The starting design is a 75-residue minibinder that lays two helices and their connecting loop against a mostly helical face of its target, an acetyltransferase of the histone acetyltransferase HPA2 type. All structures and effects on binding described here are computed predictions, not measurements.

Target sequence: MEYRELKTDNLAEASSLIWIVFSQYVAPGYSQEGIDTFRKFIQPKELKILLEGGRFFISGCFDGEELVGVIAMRDHSHISLLFVNKAYHGRGIAKALFSEALKKCVQKKSEIGEISVNSSPYAVEIYKKLGFEVTGQQTTKDGITFVPMKMMVSL

Starting binder sequence: MSREEELRERIAEGGAELFEEMKDSEYFSERAVRRYVNVLARLSEERQRELAERIAGGDPERLALVERLLREAAQ

Here is the predicted structure of the unmutated complex.
């Protein structure tokens, strides 16, 4: 498995992977409005705007040439996307993606801080295993259902 | 329709919508298309043709690519 930051020419493949995994595990808990909003957010042109604006970095896990997992971080402090190909679940890829992303966030910020995420209900147990704790009640806004969570970071 | 069939339709339809919004060739990717072809190949031939045309967006090279990948997946 190779872990590396994604560039513009990876974004269509990333969008495709995210859409498939989202559809399988997250979409059943969303309204159609929420599904449509999410699909628009992950369009390559939208992700490119975020990358170029300096707000995001996106890293991927590759099995040979195949992209099998992605993580996106906003402002070096917030997980915006974390998706792993179903066939690759249980291999520690989500943990490795987060560990690599966290290293980049810590290098950018030299102080002890926190990482946050608005988890889908499906992913709450995954984030707990990564060291996150729930910080608020499950909320639905604009058709998107999420549970706010955070993890404290020690240098 | 079974839950699995409904999921396949959702994935295929949403995928076609993503590609339709990628009409600019900059974002079109064979690997992205290949990811959807295994889902498309399990649909009826009529649905496969309809979705292949939407993914191609009027581009003959893209259509040829999608059709080739579908033939490979049928084997």
């Amino acid at each position: 498995m190779e872990y590396r930051e994604l560039k513009t020419d990876n974004l269509a493949e990333a969008s495709s992977l995210i859409w498939i995994v989202f559809s399988q595990y997250v979409a059943p808990g969303y309204s159609q409005e929420g599904i449509d909003t999410f699909r628009k957010f992950i369009q390559p042109k939208e992700l490119k705007i975020l990358l170029e604006g300096g707000r995001f970095f996106i890293s991927g896990c590759f099995d040979g040439e195949e992209l099998v997992g992605v993580i996106a971080m906003r402002d070096h402090s917030h997980i915006s996307l974390l998706f792993v190909n179903k066939a690759y679940h249980g291999r520690g890829i989500a943990k490795a993606l987060f560990s690599e992303a966290l290293k980049k966030c810590v290098q950018k910020k030299s102080e002890i801080g926190e990482i946050s995420v608005n988890s889908s209900p499906y992913a709450v147990e995954i984030y707990k295993k990564l060291g996150f704790e729930v910080t608020g009640q499950q909320t639905t806004k604009d058709g998107i259902t999420f549970v706010p969570m955070k993890m404290m970071v020690s240098l | 329709m079974s839950r699995e069939e409904e999921l396949r339709e959702r994935i295929a339809e949403g995928g076609a919508e993503l590609f339709e919004e990628m009409k600019d060739s900059e974002y079109f990717s064979e690997r992205a298309v290949r990811r959807y072809v295994n889902v498309l190949a399990r649909l009826s031939e009529e649905r496969q043709r309809e979705l292949a045309e939407r993914i191609a967006g009027g581009d003959p090279e893209r259509l040829a690519l999608v059709e080739r990948l579908l033939r490979e997946a049928a084997q």

On the binder's first helix, Leu7, Ile11 and Leu18 cover a patch formed by target Trp19, Ser23, Gln24, Arg39 and Gln43, while Glu17 pairs with target Arg39. Binder Met22 and the loop residues Glu26 and Tyr27 meet the target around Pro44, Lys45 and Lys48. On the second helix, Ala32 rests against target Ala12, Tyr36 lies across target Ser16, Trp19 and Ile20, and Arg31 and Arg35 form salt bridges with target Glu65 and Glu13, respectively. This design is the first lead.

## Design 1: Ile11 to Gly

The Ile11 to Gly variant is predicted to bind the target about as well as the current lead. The backbone hydrogen bond to target Trp19 survives removal of the side chain. Contact with target Ser23 disappears, and binder Leu7 and Tyr27 also lose contacts, at no evident cost. The lead keeps Ile11.

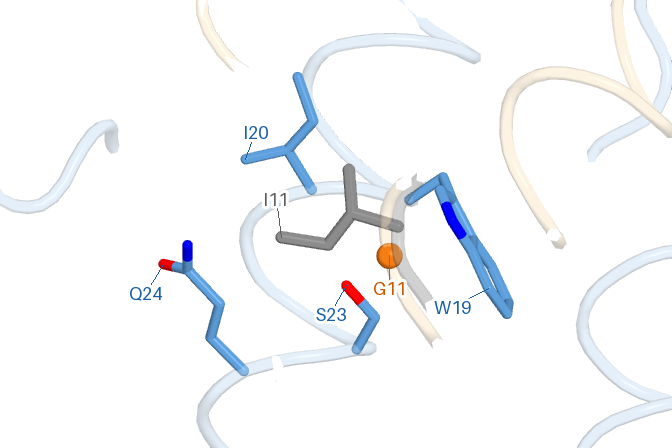
Ile11 to Gly beside target Trp19, Ile20, Ser23 and Gln24, with the old side chain in gray, the new residue in orange and target residues in blue. Dashes in these pictures mark polar contacts in a single prediction; the text counts only contacts that most of the models share.

## Design 2: Glu21 to Asp

In silico, the affinity of the Glu21 to Asp variant is on par with the current lead. The shorter acid still hydrogen bonds to target Gln43 and adds a salt bridge with Lys45, which may be worth little in competition with water. Glu21 stays.

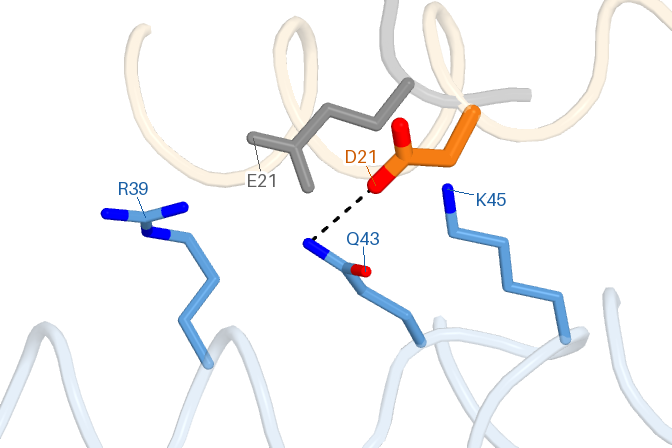
Glu21 to Asp, with target Arg39, Gln43 and Lys45.

## Design 3: Arg35 to Gln

With Arg35 to Gln included, the design is expected to outbind the current lead. Glutamine gives up the salt bridge to target Glu13 and the contacts with Ser16 and Ile20, but lies against Glu13 and Leu17 and keeps the hydrogen bond to the Leu67 backbone. A smaller, neutral side chain may fit this partly nonpolar site more easily. Gln35 is carried forward.

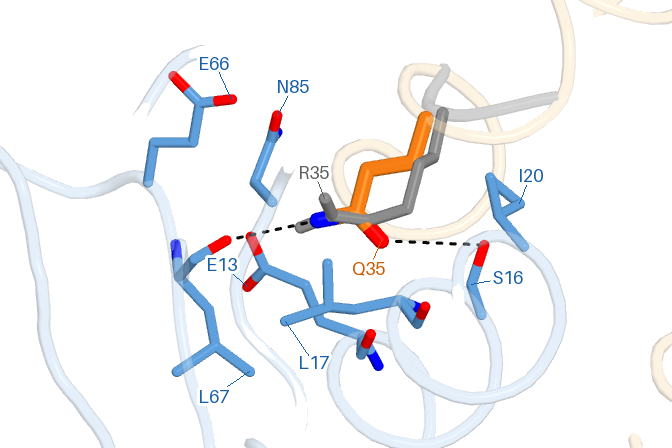
Arg35 to Gln among target Glu13, Ser16, Leu17, Ile20 and Leu67.

## Design 4: Arg31 to Lys

Relative to the current lead, Arg31 to Lys gives an equivalent binder in the model. Lysine retains the contact with target Glu13 and the salt bridge with Glu65. The hydrogen bond to the Glu65 backbone is lost and appears dispensable. The edit is not adopted.

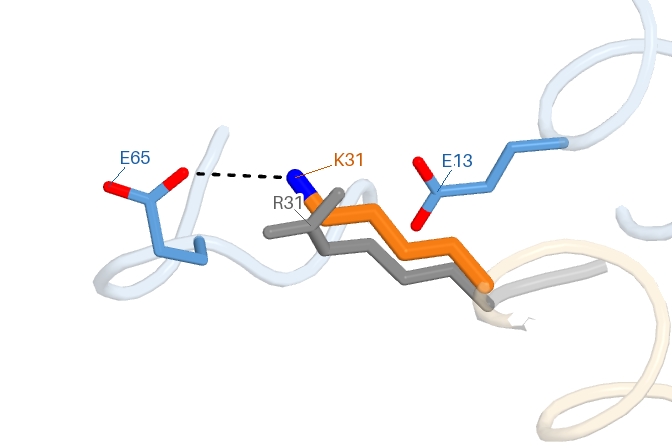
Arg31 to Lys beside target Glu13 and Glu65.

## Design 5: Arg3 to Glu

On this prediction, Arg3 to Glu would leave binding much the same. Neither side chain makes lasting contact with the target, which probably explains why a charge reversal is tolerated this early in the first helix. The lead keeps Arg3.

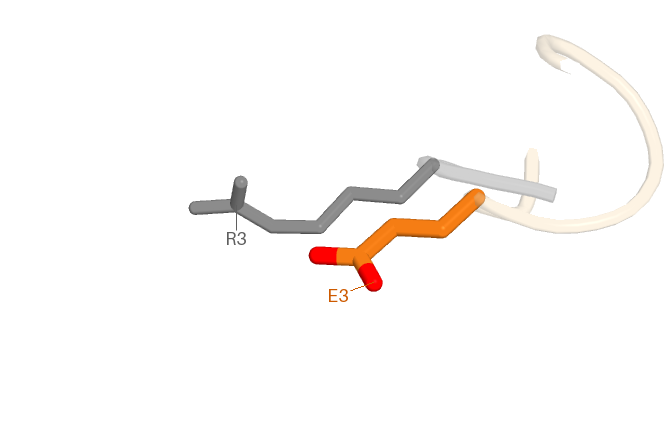
Arg3 to Glu, with no target residue near enough to be drawn.

## Design 6: Arg10 to Gln

The model reports essentially unaltered binding for Arg10 to Gln. In the current lead, this first-helix arginine leans on target Trp19 and Ile35, whereas glutamine only grazes them. Binder Leu7 also loses touch with target Ser23. These contacts seem to contribute little, and the lead is unchanged.

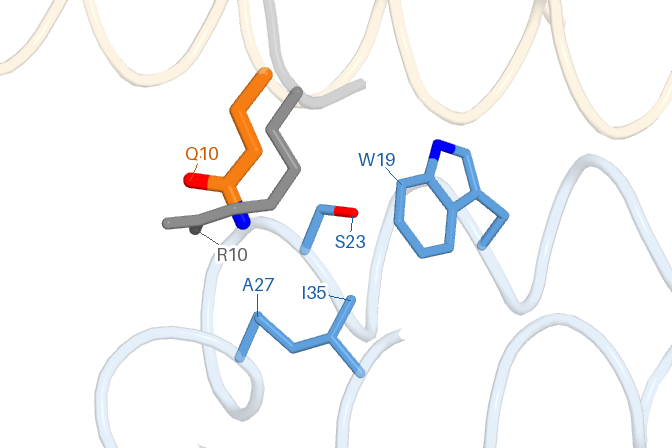
Arg10 to Gln near target Trp19, Ser23, Ala27 and Ile35.

## Design 7: Glu21 to Asp alongside Gln35

The Glu21 to Asp variant, now made with Gln35 present, is predicted to be about as good a binder as the current lead. Aspartate replaces a simple contact with target Gln43 with a hydrogen bond, this time without a salt bridge to Lys45. Either acid seems adequate, and Glu21 remains.

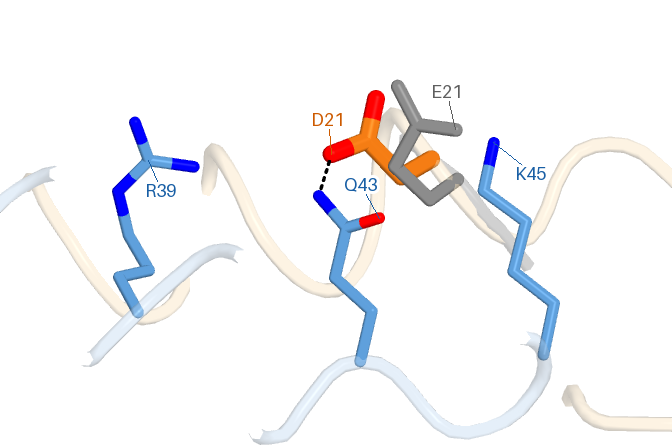
Glu21 to Asp beside target Arg39, Gln43 and Lys45.

## Design 8: Ala32 to Arg

The computed affinity of the Ala32 to Arg variant falls far below that of the current lead. Alanine sits against target Ala12, with a backbone hydrogen bond to Ser16. The variant cannot be placed reliably, so its contacts are unknown, but helices this close plausibly leave no room for arginine. Ala32 is kept.

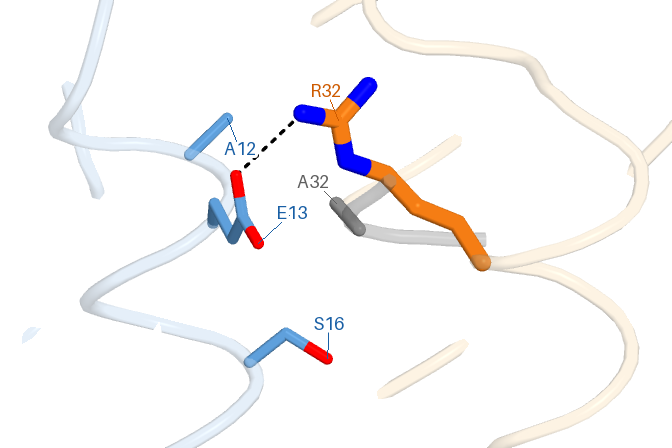
Ala32 to Arg, with target Ala12, Glu13 and Ser16.

## Design 9: Arg31 to His

Carrying Arg31 to His, the binder is expected to track the current lead closely. Histidine touches target Glu13 and Glu65 but forms neither the salt bridge nor the backbone hydrogen bond to Glu65. Together with the lysine result, this suggests that the position does not depend on a charge pair. Arg31 stays.

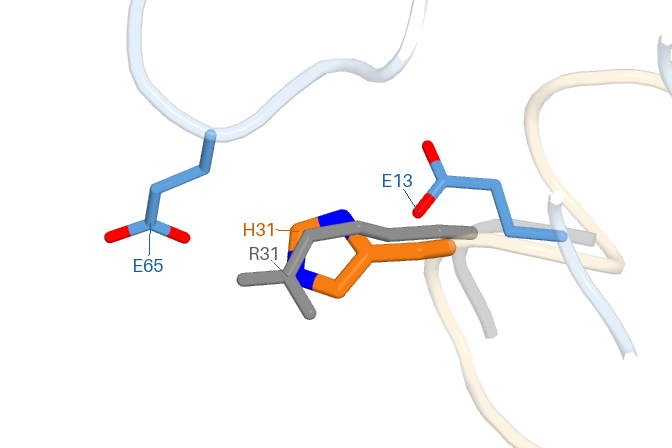
Arg31 to His next to target Glu13 and Glu65.

## Design 10: Gly14 to Asn

Compared with the current lead, Gly14 to Asn makes a poorer predicted binder. Glycine on the first helix only brushes target Trp19 and Arg39, while asparagine rests on Trp19 and hydrogen bonds to Gln32 and Arg39. However, binder Leu7 loses target Ser23 and Gln24, binder Arg10 loses Trp19, and binder Glu17 comes near the like-charged target Asp36. The added side chain may shift the helix at a cost exceeding its gains. Gly14 is retained.

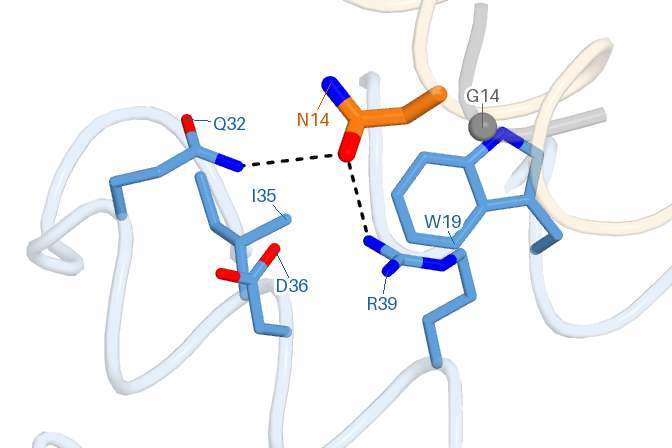
Gly14 to Asn among target Trp19, Gln32, Ile35, Asp36 and Arg39.

## Design 11: Val39 to Thr

By this prediction, Val39 to Thr would make binding stronger. Neither of these similarly shaped residues holds a stable contact with the target from this second-helix position. Elsewhere, binder Arg10 gains target Ser23 and binder Ile11 gains target Ile20, while Gln35 loses its hydrogen bond to target Leu67. The contacts do not clearly explain the improvement. Thr39 joins Gln35 in the lead.

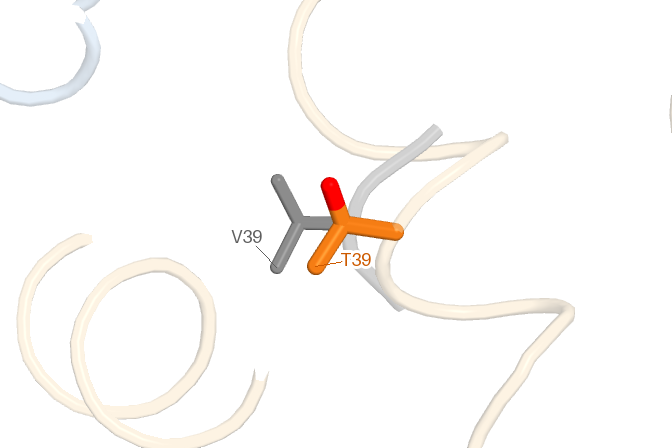
Val39 to Thr, with no target residue close enough to show.

## Design 12: Ile11 to Leu

Model output for Ile11 to Leu shows severely impaired binding. Leucine keeps the backbone hydrogen bond to target Trp19 and the contacts with Ile20 and Ser23. Further away, binder Gln35 and Tyr36 lose target Ser16 and Tyr36 also loses Trp19, although binder Leu18, Ala32 and Gln35 gain other interactions. Since glycine is tolerated in the starting design, leucine's different branching may be disturbing how the helices sit, but the size of the loss is unexplained. Ile11 stays.

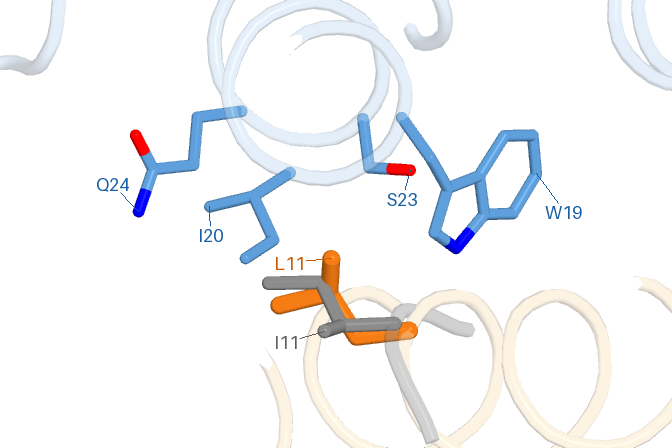
Ile11 to Leu beside target Trp19, Ile20, Ser23 and Gln24.

## Design 13: Tyr27 to Asn

The Tyr27 to Asn variant is modelled as a worse binder of the target than the current lead. The loop tyrosine spans target Pro44, Lys45 and Lys48, whereas asparagine leaves them and only skims Thr8 and Ala12. Binder Arg10 and Ile11 lose contacts too, and Arg31 switches its salt bridge from target Glu13 to Glu65. A broad ring probably covers proline and the hydrocarbon stems of lysines better than a small amide does. Tyr27 is kept.

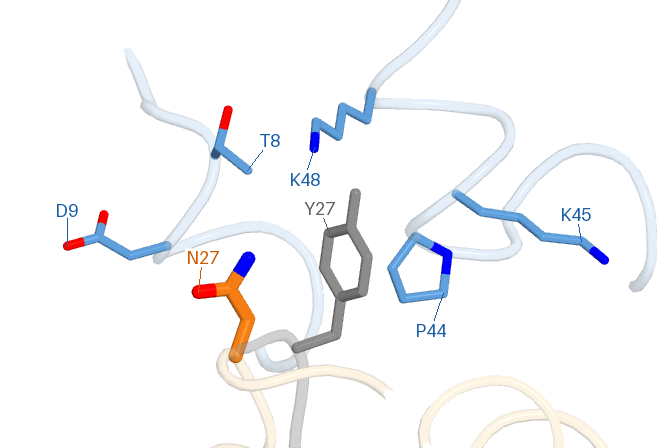
Tyr27 to Asn, with target Thr8, Pro44, Lys45 and Lys48.

## Design 14: Tyr36 to Leu

In silico, the affinity of the Tyr36 to Leu variant improves greatly over the current lead. Tyrosine spreads across target Ser16, Trp19 and Ile20, while leucine meets Ile20 alone. Binder Ala32 gains a backbone hydrogen bond to target Ser16, Gln35 hydrogen bonds to target Glu13, and Leu18 reaches target Ser15, though Arg10 loses target Ala27. The smaller hydrophobic residue may let the second helix settle more snugly. Leu36 is carried forward.

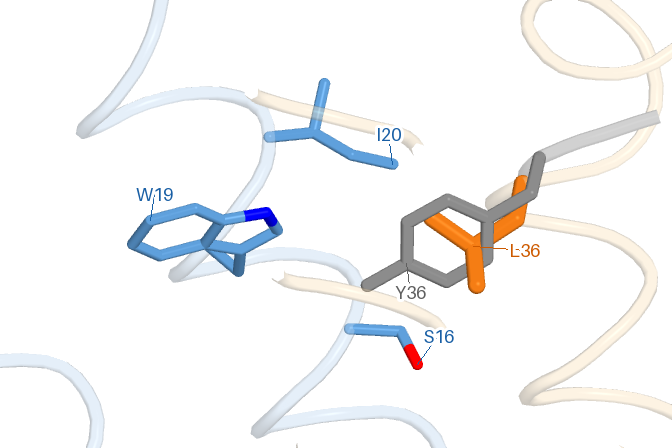
Tyr36 to Leu against target Ser16, Trp19 and Ile20.

## Design 15: Gln35 to Tyr

With Gln35 to Tyr in place, the binder is expected to underperform the current lead. Tyrosine preserves the contacts with target Glu13, Ser16 and Leu17 and the bond to the Leu67 backbone, and binder Tyr27 gains target Thr8. The hydrogen bond to Glu13 is lost. That loss or the added bulk may be responsible, and bulk would also fit the result with arginine here. Gln35 remains.

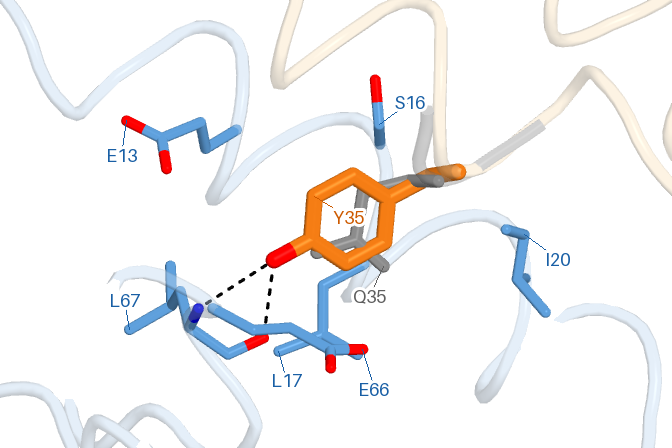
Gln35 to Tyr among target Glu13, Ser16, Leu17, Ile20 and Leu67.

## Design 16: Leu36 to Lys

Relative to the current lead, Leu36 to Lys makes a far poorer binder in the model. No trustworthy arrangement of the complex emerges, so lysine's contacts cannot be read. Leucine's partner is the nonpolar target Ile20, and burying a charge against it is likely to be costly. The lead keeps Leu36.

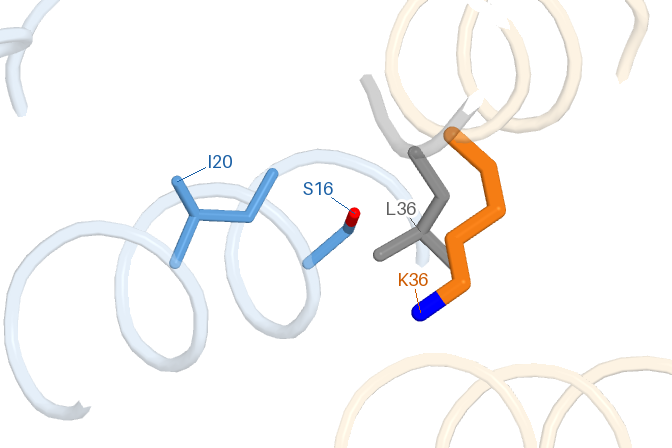
Leu36 to Lys near target Ser16 and Ile20.

## Design 17: Arg10 to Tyr

On this prediction, Arg10 to Tyr would make binding weaker. The ring keeps arginine's contacts with target Trp19 and Ser23 and adds Ile35. Binder Tyr27 gains target Thr8, while binder Leu18 loses target Ser15. These changes offer no clear cause for the decline. Arg10 stays.

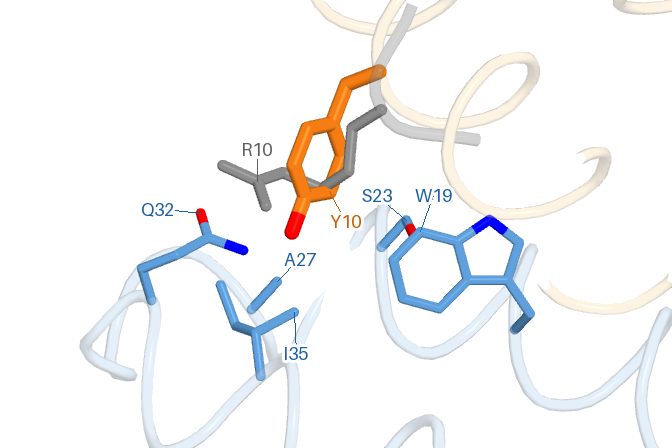
Arg10 to Tyr beside target Trp19, Ser23, Ala27, Gln32 and Ile35.

## The resulting design and the target's preferences

The best design overall combines Arg35 to Gln, Val39 to Thr and Tyr36 to Leu. It is predicted to bind far better than the starting design, with a confidently modelled interface.

Final binder sequence: MSREEELRERIAEGGAELFEEMKDSEYFSERAVRQLVNTLARLSEERQRELAERIAGGDPERLALVERLLREAAQ

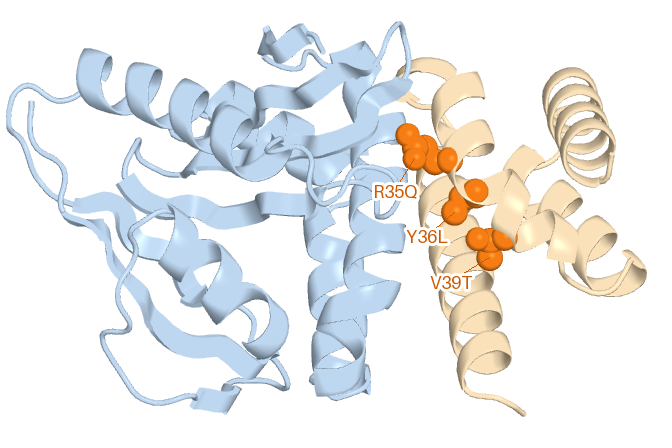
The whole final complex, with the target in pale blue, the binder in pale orange and the side chains that differ from the start as orange spheres.

On the binder's second helix, the predictions favor compact side chains: alanine at 32 against target Ala12, glutamine at 35 bonding to target Glu13 and the Leu67 backbone, and leucine at 36 against target Ile20. Threonine is preferred to valine at 39, apparently for indirect reasons. In the loop, they favor tyrosine at 27 over target Pro44, Lys45 and Lys48. Along the first helix, they favor keeping isoleucine at 11 and glycine at 14 near target Trp19. Binder Leu7, Glu17, Leu18, Met22 and Glu26 also form the interface, but no edit tests them. Positions 3, 21 and 31 tolerate the alternatives tried, and position 10 accepts glutamine.

The predictions argue most strongly against arginine at 32, lysine or tyrosine at 36 and leucine at 11. They also disfavor asparagine at 14 or 27, tyrosine at 10 and large side chains at 35. Overall, they reward a close fit of the helices more than added bulk or extra salt bridges.